User: A valine on one of the target's helices sits in the middle of this site, touched by the minibinder's second and third helices. The target is a STAS/SEC14 domain-containing protein from Cytophagales.

Target: MPVTTINYRNKDIVLVDYTQCKTKEEMIDTIRLTAQVFKATPGKILTLSDFTGTFGSKEFMDESKKLSVEIFRAKTEKAAVIGITGVKKVLLKSFNAFSINKIPFETKEEALEYLVAE

Starting binder: SEIEELKKIGENIEPENVIPAAEIALRLILRAKAKGKISAETIEKLKSVFYDLIEAAEEYLKLYKERNKNPEAFEKVKEKIKEDLEEFINLIQ

This is the structural model for those sequences.
């Protein structure tokens, strides 16, 4: 299940795990599932996405922008990402220029601490 | 100029200059979009080429470490980056 909700220090966090995606279609399927979870969850959301080992693609970036306009902008309190290395940092800059400011972290623990901090 | 820097990178693609090339391309798109002097259609073409460049740059960096073992794939991805940079430059002019 690539999209799950965990409780960390009494706050719910939506985890989005791209790490097992082998195709751009699987990445698109995963972000679409994330959008459904956001729609079904009351209130604003803390979310962590793991892009470790993934590929950038035009199709994923286009879908990300569409879903951000339709759903994520209104529903996201804080967003963190891990697994952003090398050229993917440039992809993140392009996404942030249009959409939600996603904060990159080196480790899952650092990302979780950011998400639950006041 | 940043366009001249992209031309130089296309002439001599190296592991240390493919990420800078992608950064330059993104800055040029954002500047063109902010100025409003390039059509929305051309901005979308520039974005498409930019994403192709990102994909190729990522593959280039993977293949670079084993370029002697798979020289055909390595040269193919280098040519792809050169083509993407040339197309980008033609569109942004």

How are mutations judged?

Expert: Every structure and outcome is computed, with nothing measured in a lab. Each mutant is compared with the reference, the best design so far.

User: Binder A22, in helix 2, rests on that valine, V90. True or false: A22Y is predicted to bind less tightly.

Expert: True, far less tightly, with no reliable pose. Tyrosine probably cannot fit where a methyl group sat.

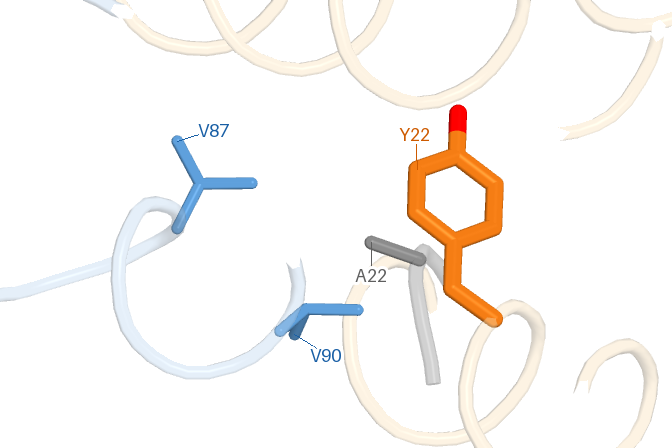
A22Y near target V87 and V90, with the old side chain gray, the new one orange and target residues blue. In every panel, a dashed line is a polar contact in that particular model; the description keeps to bonds found in a majority of the models.

User: Binder I13, in a loop, has no lasting target contact. Does I13L compromise predicted binding?

Expert: No, it roughly matches the reference, which stays. Leucine makes no lasting contact either, though binder E55 and K62 now meet target S57 and F55.

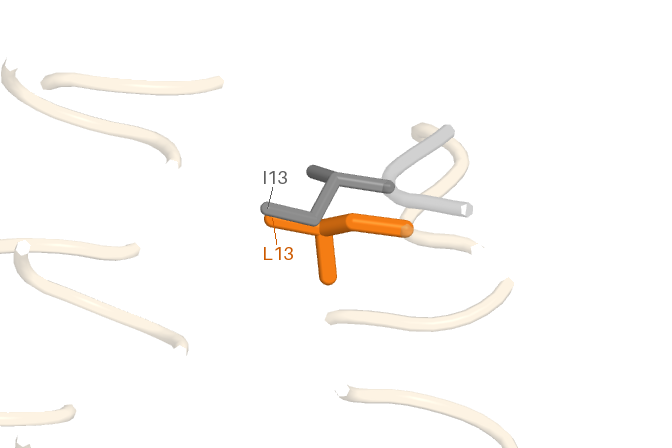
I13L, with no target residue close enough to draw.

User: In helix 3, Y51 lies against target K58, M61 and L91, E58 meets target F55 and V87, and K62 grazes F55. Is predicted binding lower or higher after Y51V, E58K and K62I?

Expert: Much lower, and the pose becomes uncertain. Losing the ring may leave a hollow, but the charge changes could also matter.

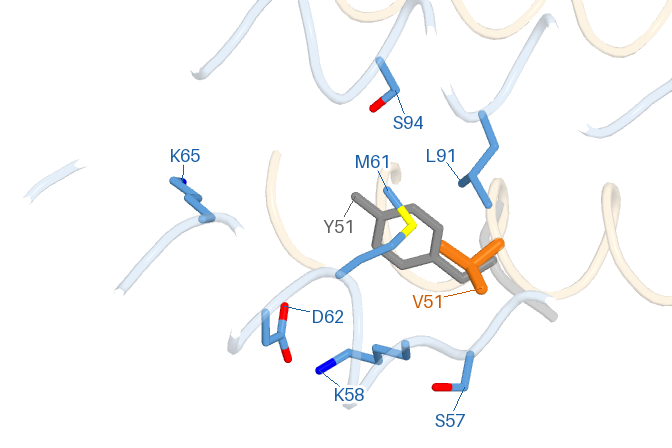
Y51V with target residues including K58, M61 and L91.

User: Binder K47, in helix 3, sits near the likewise positive target K65. Is K47F likely to make the binder stickier?

Expert: Yes, likely stickier, and it becomes the reference. F47 and binder K33 both reach target F98. Trading charge repulsion for aromatic packing plausibly helps.

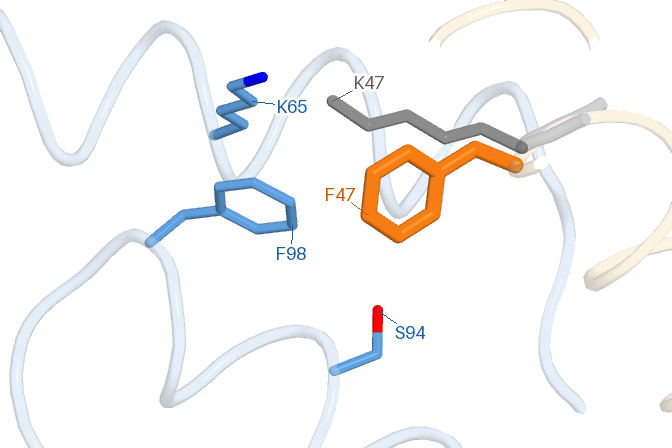
K47F with target K65, S94 and F98.

User: Binder I19 covers target G86 and V87, E23 touches V90 and salt-bridges K93, and S48 brushes K58. True or false: I19K, E23Q and S48G together weaken predicted binding.

Expert: True. K19 meets G86 and V90, Q23 loses the salt bridge, and G48 still brushes K58. Placing a charge by the valines or breaking the ion pair could each be costly.

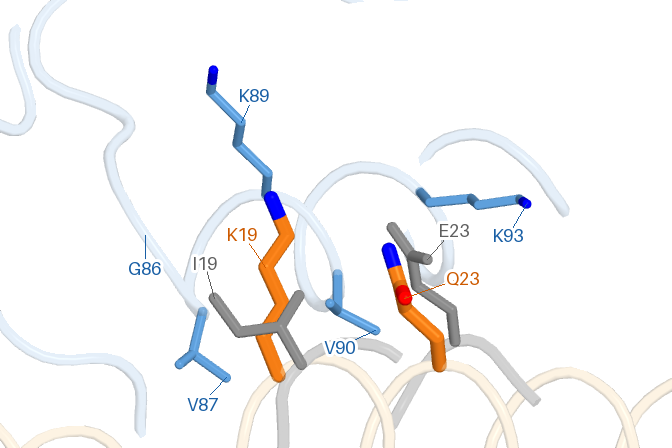
I19K and E23Q near target G86, V87, V90 and K93.

User: Binder F50 sits against target V90 and S94. Does F50W compromise modelled binding?

Expert: Yes. Tryptophan also reaches L91, but binder E58 leaves V87. The larger ring may wedge helix 3 away.

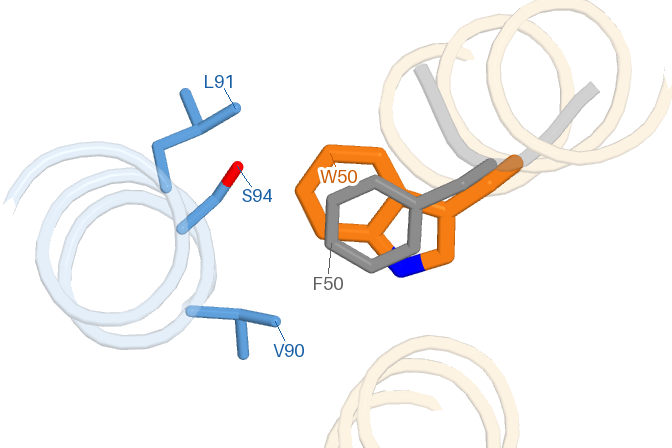
F50W with target V90, L91 and S94.

User: Binder L26 spans target V90, K93 and S94, K33 touches F98, and E44 has no stable contact. Is predicted binding lower or higher with L26M, K33Y and E44I?

Expert: Far lower, with no dependable pose. Leucine may fit its patch better than flexible methionine, though no mutation is isolated.

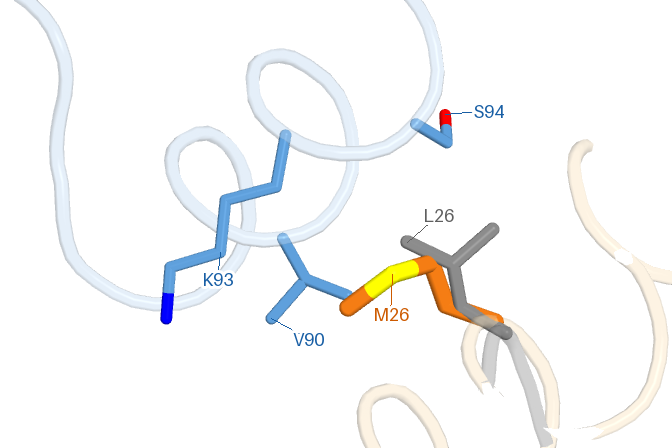
L26M with target V90, K93 and S94.

User: Binder A22 and E23 contact target V90, E23 pairs with K93, and E58 touches V87. Are A22Q, E23M and E58Q likely to make it stickier?

Expert: No, likely much less sticky, and the placement is unreliable. Crowding at 22 would echo A22Y, but two negative charges also disappear.

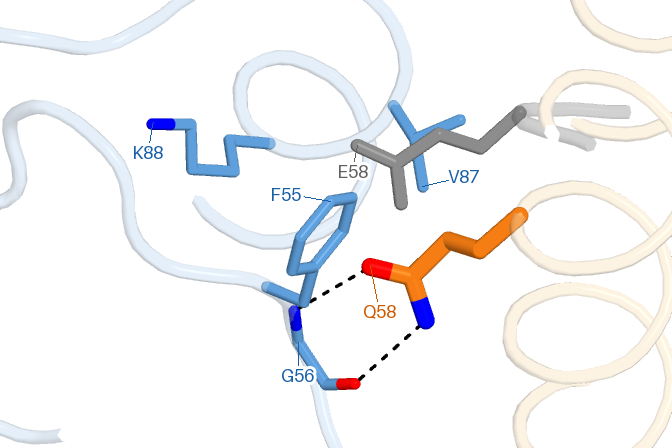
E58Q with target F55, G56, V87 and K88.

User: Binder I54, in helix 3, presses on target V87 and V90. True or false: I54A is expected to bind less tightly.

Expert: False; it is predicted to bind more tightly and becomes the reference. Alanine touches L91, and binder E55 reaches target S57 and hydrogen-bonds to K58's backbone. The smaller side chain may let the helix settle closer, although E55 nears the negative target E59 and E23 loses its salt bridge.

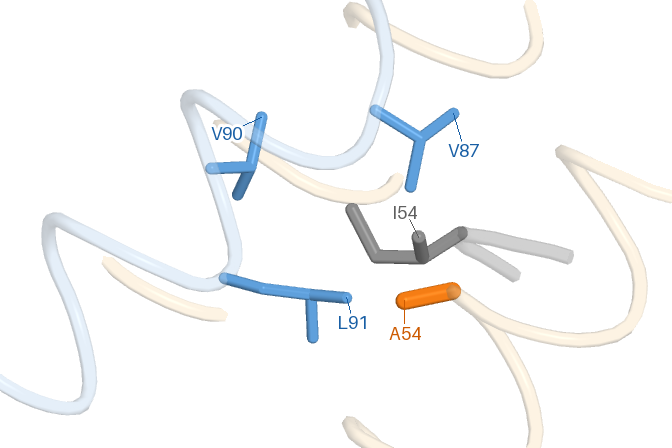
I54A with target V87, V90 and L91.

User: That leaves binder E23 on target V90. Does E23Y compromise predicted binding?

Expert: Yes, severely. Tyrosine contacts V90 and K93, while binder E55 loses its backbone hydrogen bond. Glutamate's charge may matter near the target's lysines even without a direct pairing.

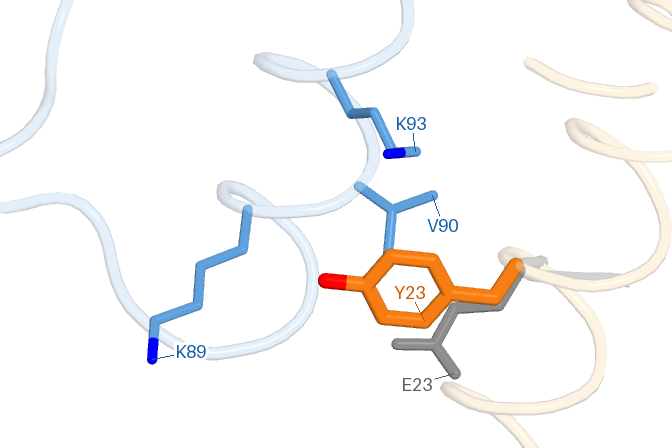
E23Y with target K89, V90 and K93.

User: Binder K35 has no regular target contact, F50 meets V90 and S94, and A57 skims V87. Is computed binding lower or higher after K35E, F50L and A57V?

Expert: Higher, so all three carry forward. V57 nestles against V87, L50 only grazes V90 and S94, and E35 stays clear. The helix may fit more snugly, but the credit cannot be divided.

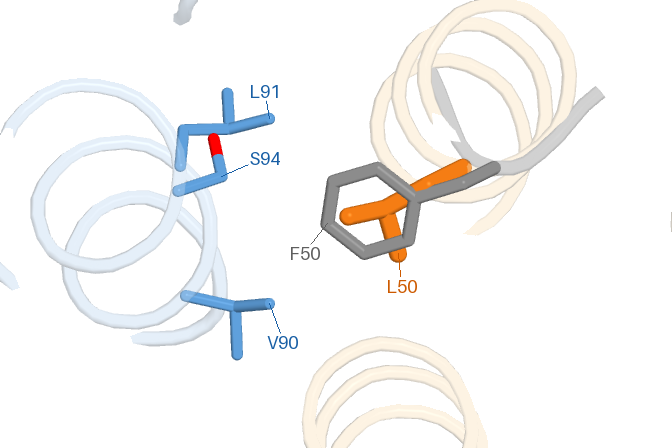
F50L with target V90, L91 and S94.

User: Binder E44 now salt-bridges target K65, Y51 contacts K58, M61 and L91, and A54 meets V87 and L91. Are E44K, Y51R and A54I likely to make it stickier?

Expert: No, likely far less sticky. The salt bridge goes, R51 keeps only K58, and I54 touches F55, V87, V90 and L91. Added positive charge near lysines and restored bulk at 54 are both suspects.

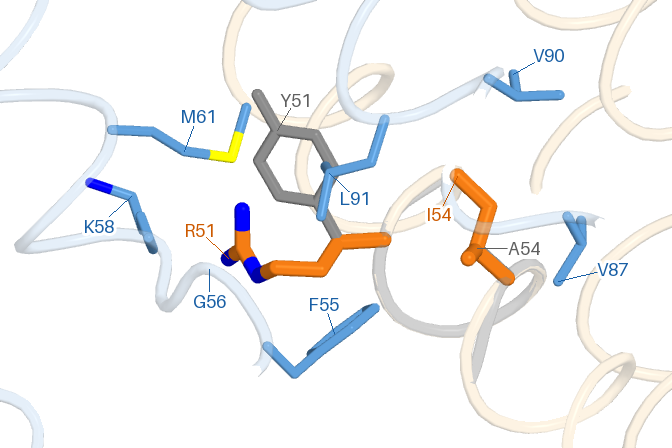
Y51R and A54I near target K58, M61, V87 and L91, with the old binder laid onto the new pose.

User: Binder A22 still rests on target V90. True or false: A22V loosens predicted binding.

Expert: True. Valine contacts V87 as well as V90, yet even this modest enlargement seems to crowd the site.

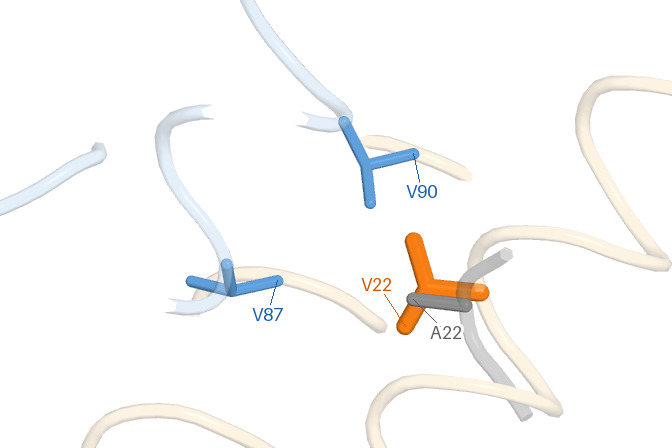
A22V with target V87 and V90.

User: Binder I19 covers target G86 and V87, A22 meets V90, and E23 grazes it. Do I19R, A22G and E23R compromise predicted binding?

Expert: Yes, heavily, leaving no credible pose. The arginines may repel nearby target lysines, and glycine can destabilize a helix.

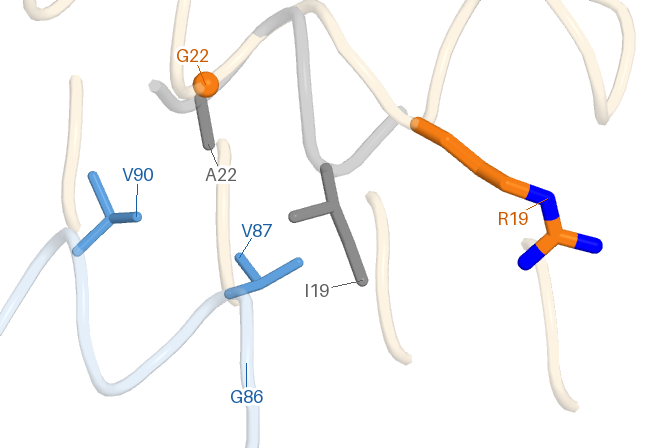
I19R and A22G with target G86, V87 and V90.

User: Binder I38, in a loop, lacks a lasting contact, Y51 lies on target K58, M61 and L91, and D52 brushes K58. Is predicted binding lower or higher after I38K, Y51W and D52E?

Expert: Higher, making this the reference. W51 keeps tyrosine's partners, adds D62 and F98, and hydrogen-bonds to S94. E52 leans on K58, while K38 stays clear. The broad indole ring, with its hydrogen-bond donor, plausibly helps, though it is not tested alone.

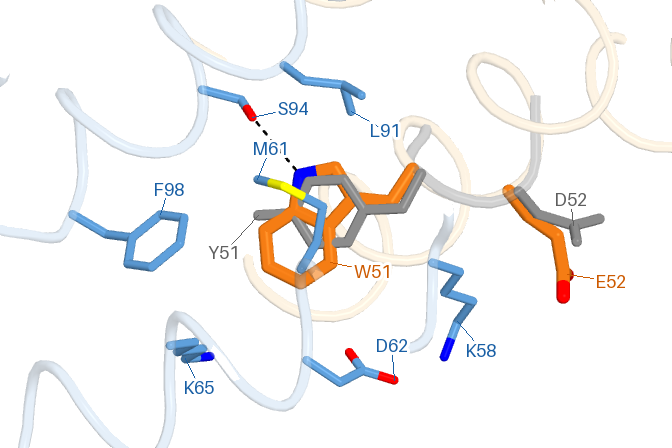
Y51W and D52E near target K58, M61, D62, L91, S94 and F98.

User: Binder E44 pairs with target K65, E52 leans on K58, and A54 touches V87 and L91. Are E44Q, E52D and A54S likely to make it stickier?

Expert: No, likely much less sticky. D52 salt-bridges K58, but the K65 pairing vanishes and W51 loses D62, S94 and F98. Serine keeps alanine's contacts, perhaps burying a polar group against hydrophobic ones.

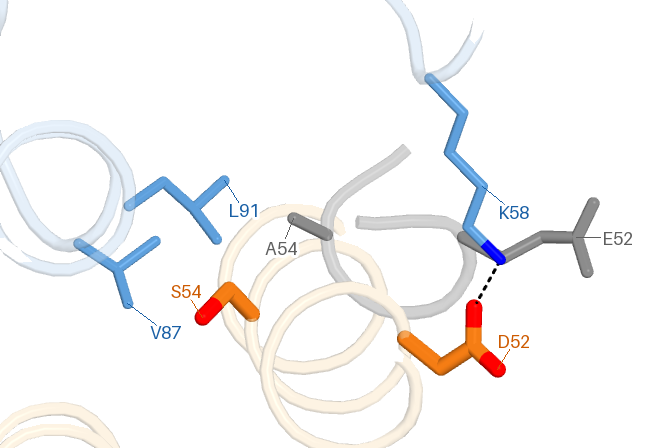
A54S and E52D with target K58, V87 and L91.

User: Binder E23 just skims target V90. True or false: E23Q is predicted to bind less tightly.

Expert: True, far less. Glutamine skims V90 too, so local contacts do not explain it. Elsewhere, binder S48 and W51 lose their hydrogen bonds to target K58 and S94. As with E23Y, the missing charge may be responsible.

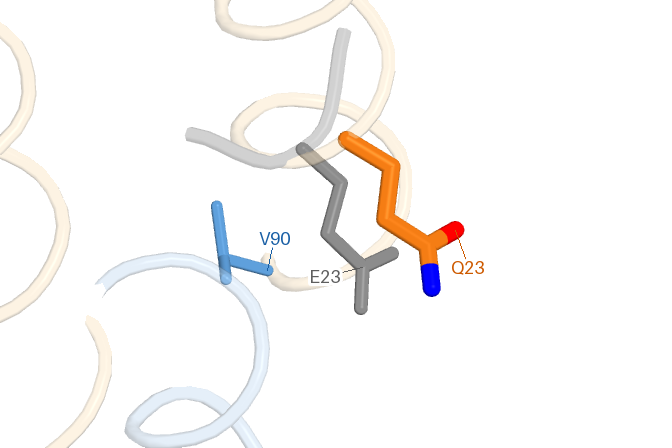
E23Q with target V90.

User: Which design is best overall?

Expert: The one carrying K35E, I38K, K47F, F50L, Y51W, D52E, I54A and A57V. It has a confidently modelled interface and is predicted to bind far better than the start.

Final binder: SEIEELKKIGENIEPENVIPAAEIALRLILRAKAEGKKSAETIEKLFSVLWELAEAVEEYLKLYKERNKNPEAFEKVKEKIKEDLEEFINLIQ

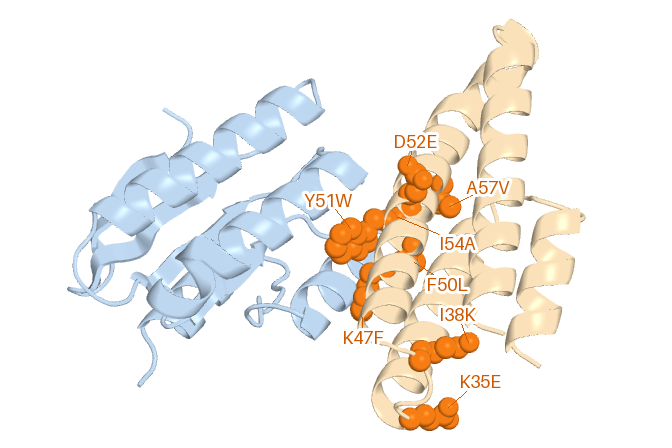
The final complex, with the target pale blue, the binder pale orange and the changed side chains as orange spheres.

User: What does this target want from a binder?

Expert: The predictions favor close hydrophobic packing around target V87, V90 and L91, with alanine at binder positions 22 and 54, flanked by I19, L26, L50 and V57. Large aromatics suit 47 and 51, where tryptophan stretches from target K58 to F98. Glutamate is favored at 23, and at 44 it pairs with target K65, while binder E55 and E58 hydrogen-bond to the target's backbone.

The predictions discourage extra bulk at 22, 50 and 54 and neutralizing 23. Less certainly, since these changes come in combinations, they also discourage losing the ring at 51 or adding positive charge near the target's lysines.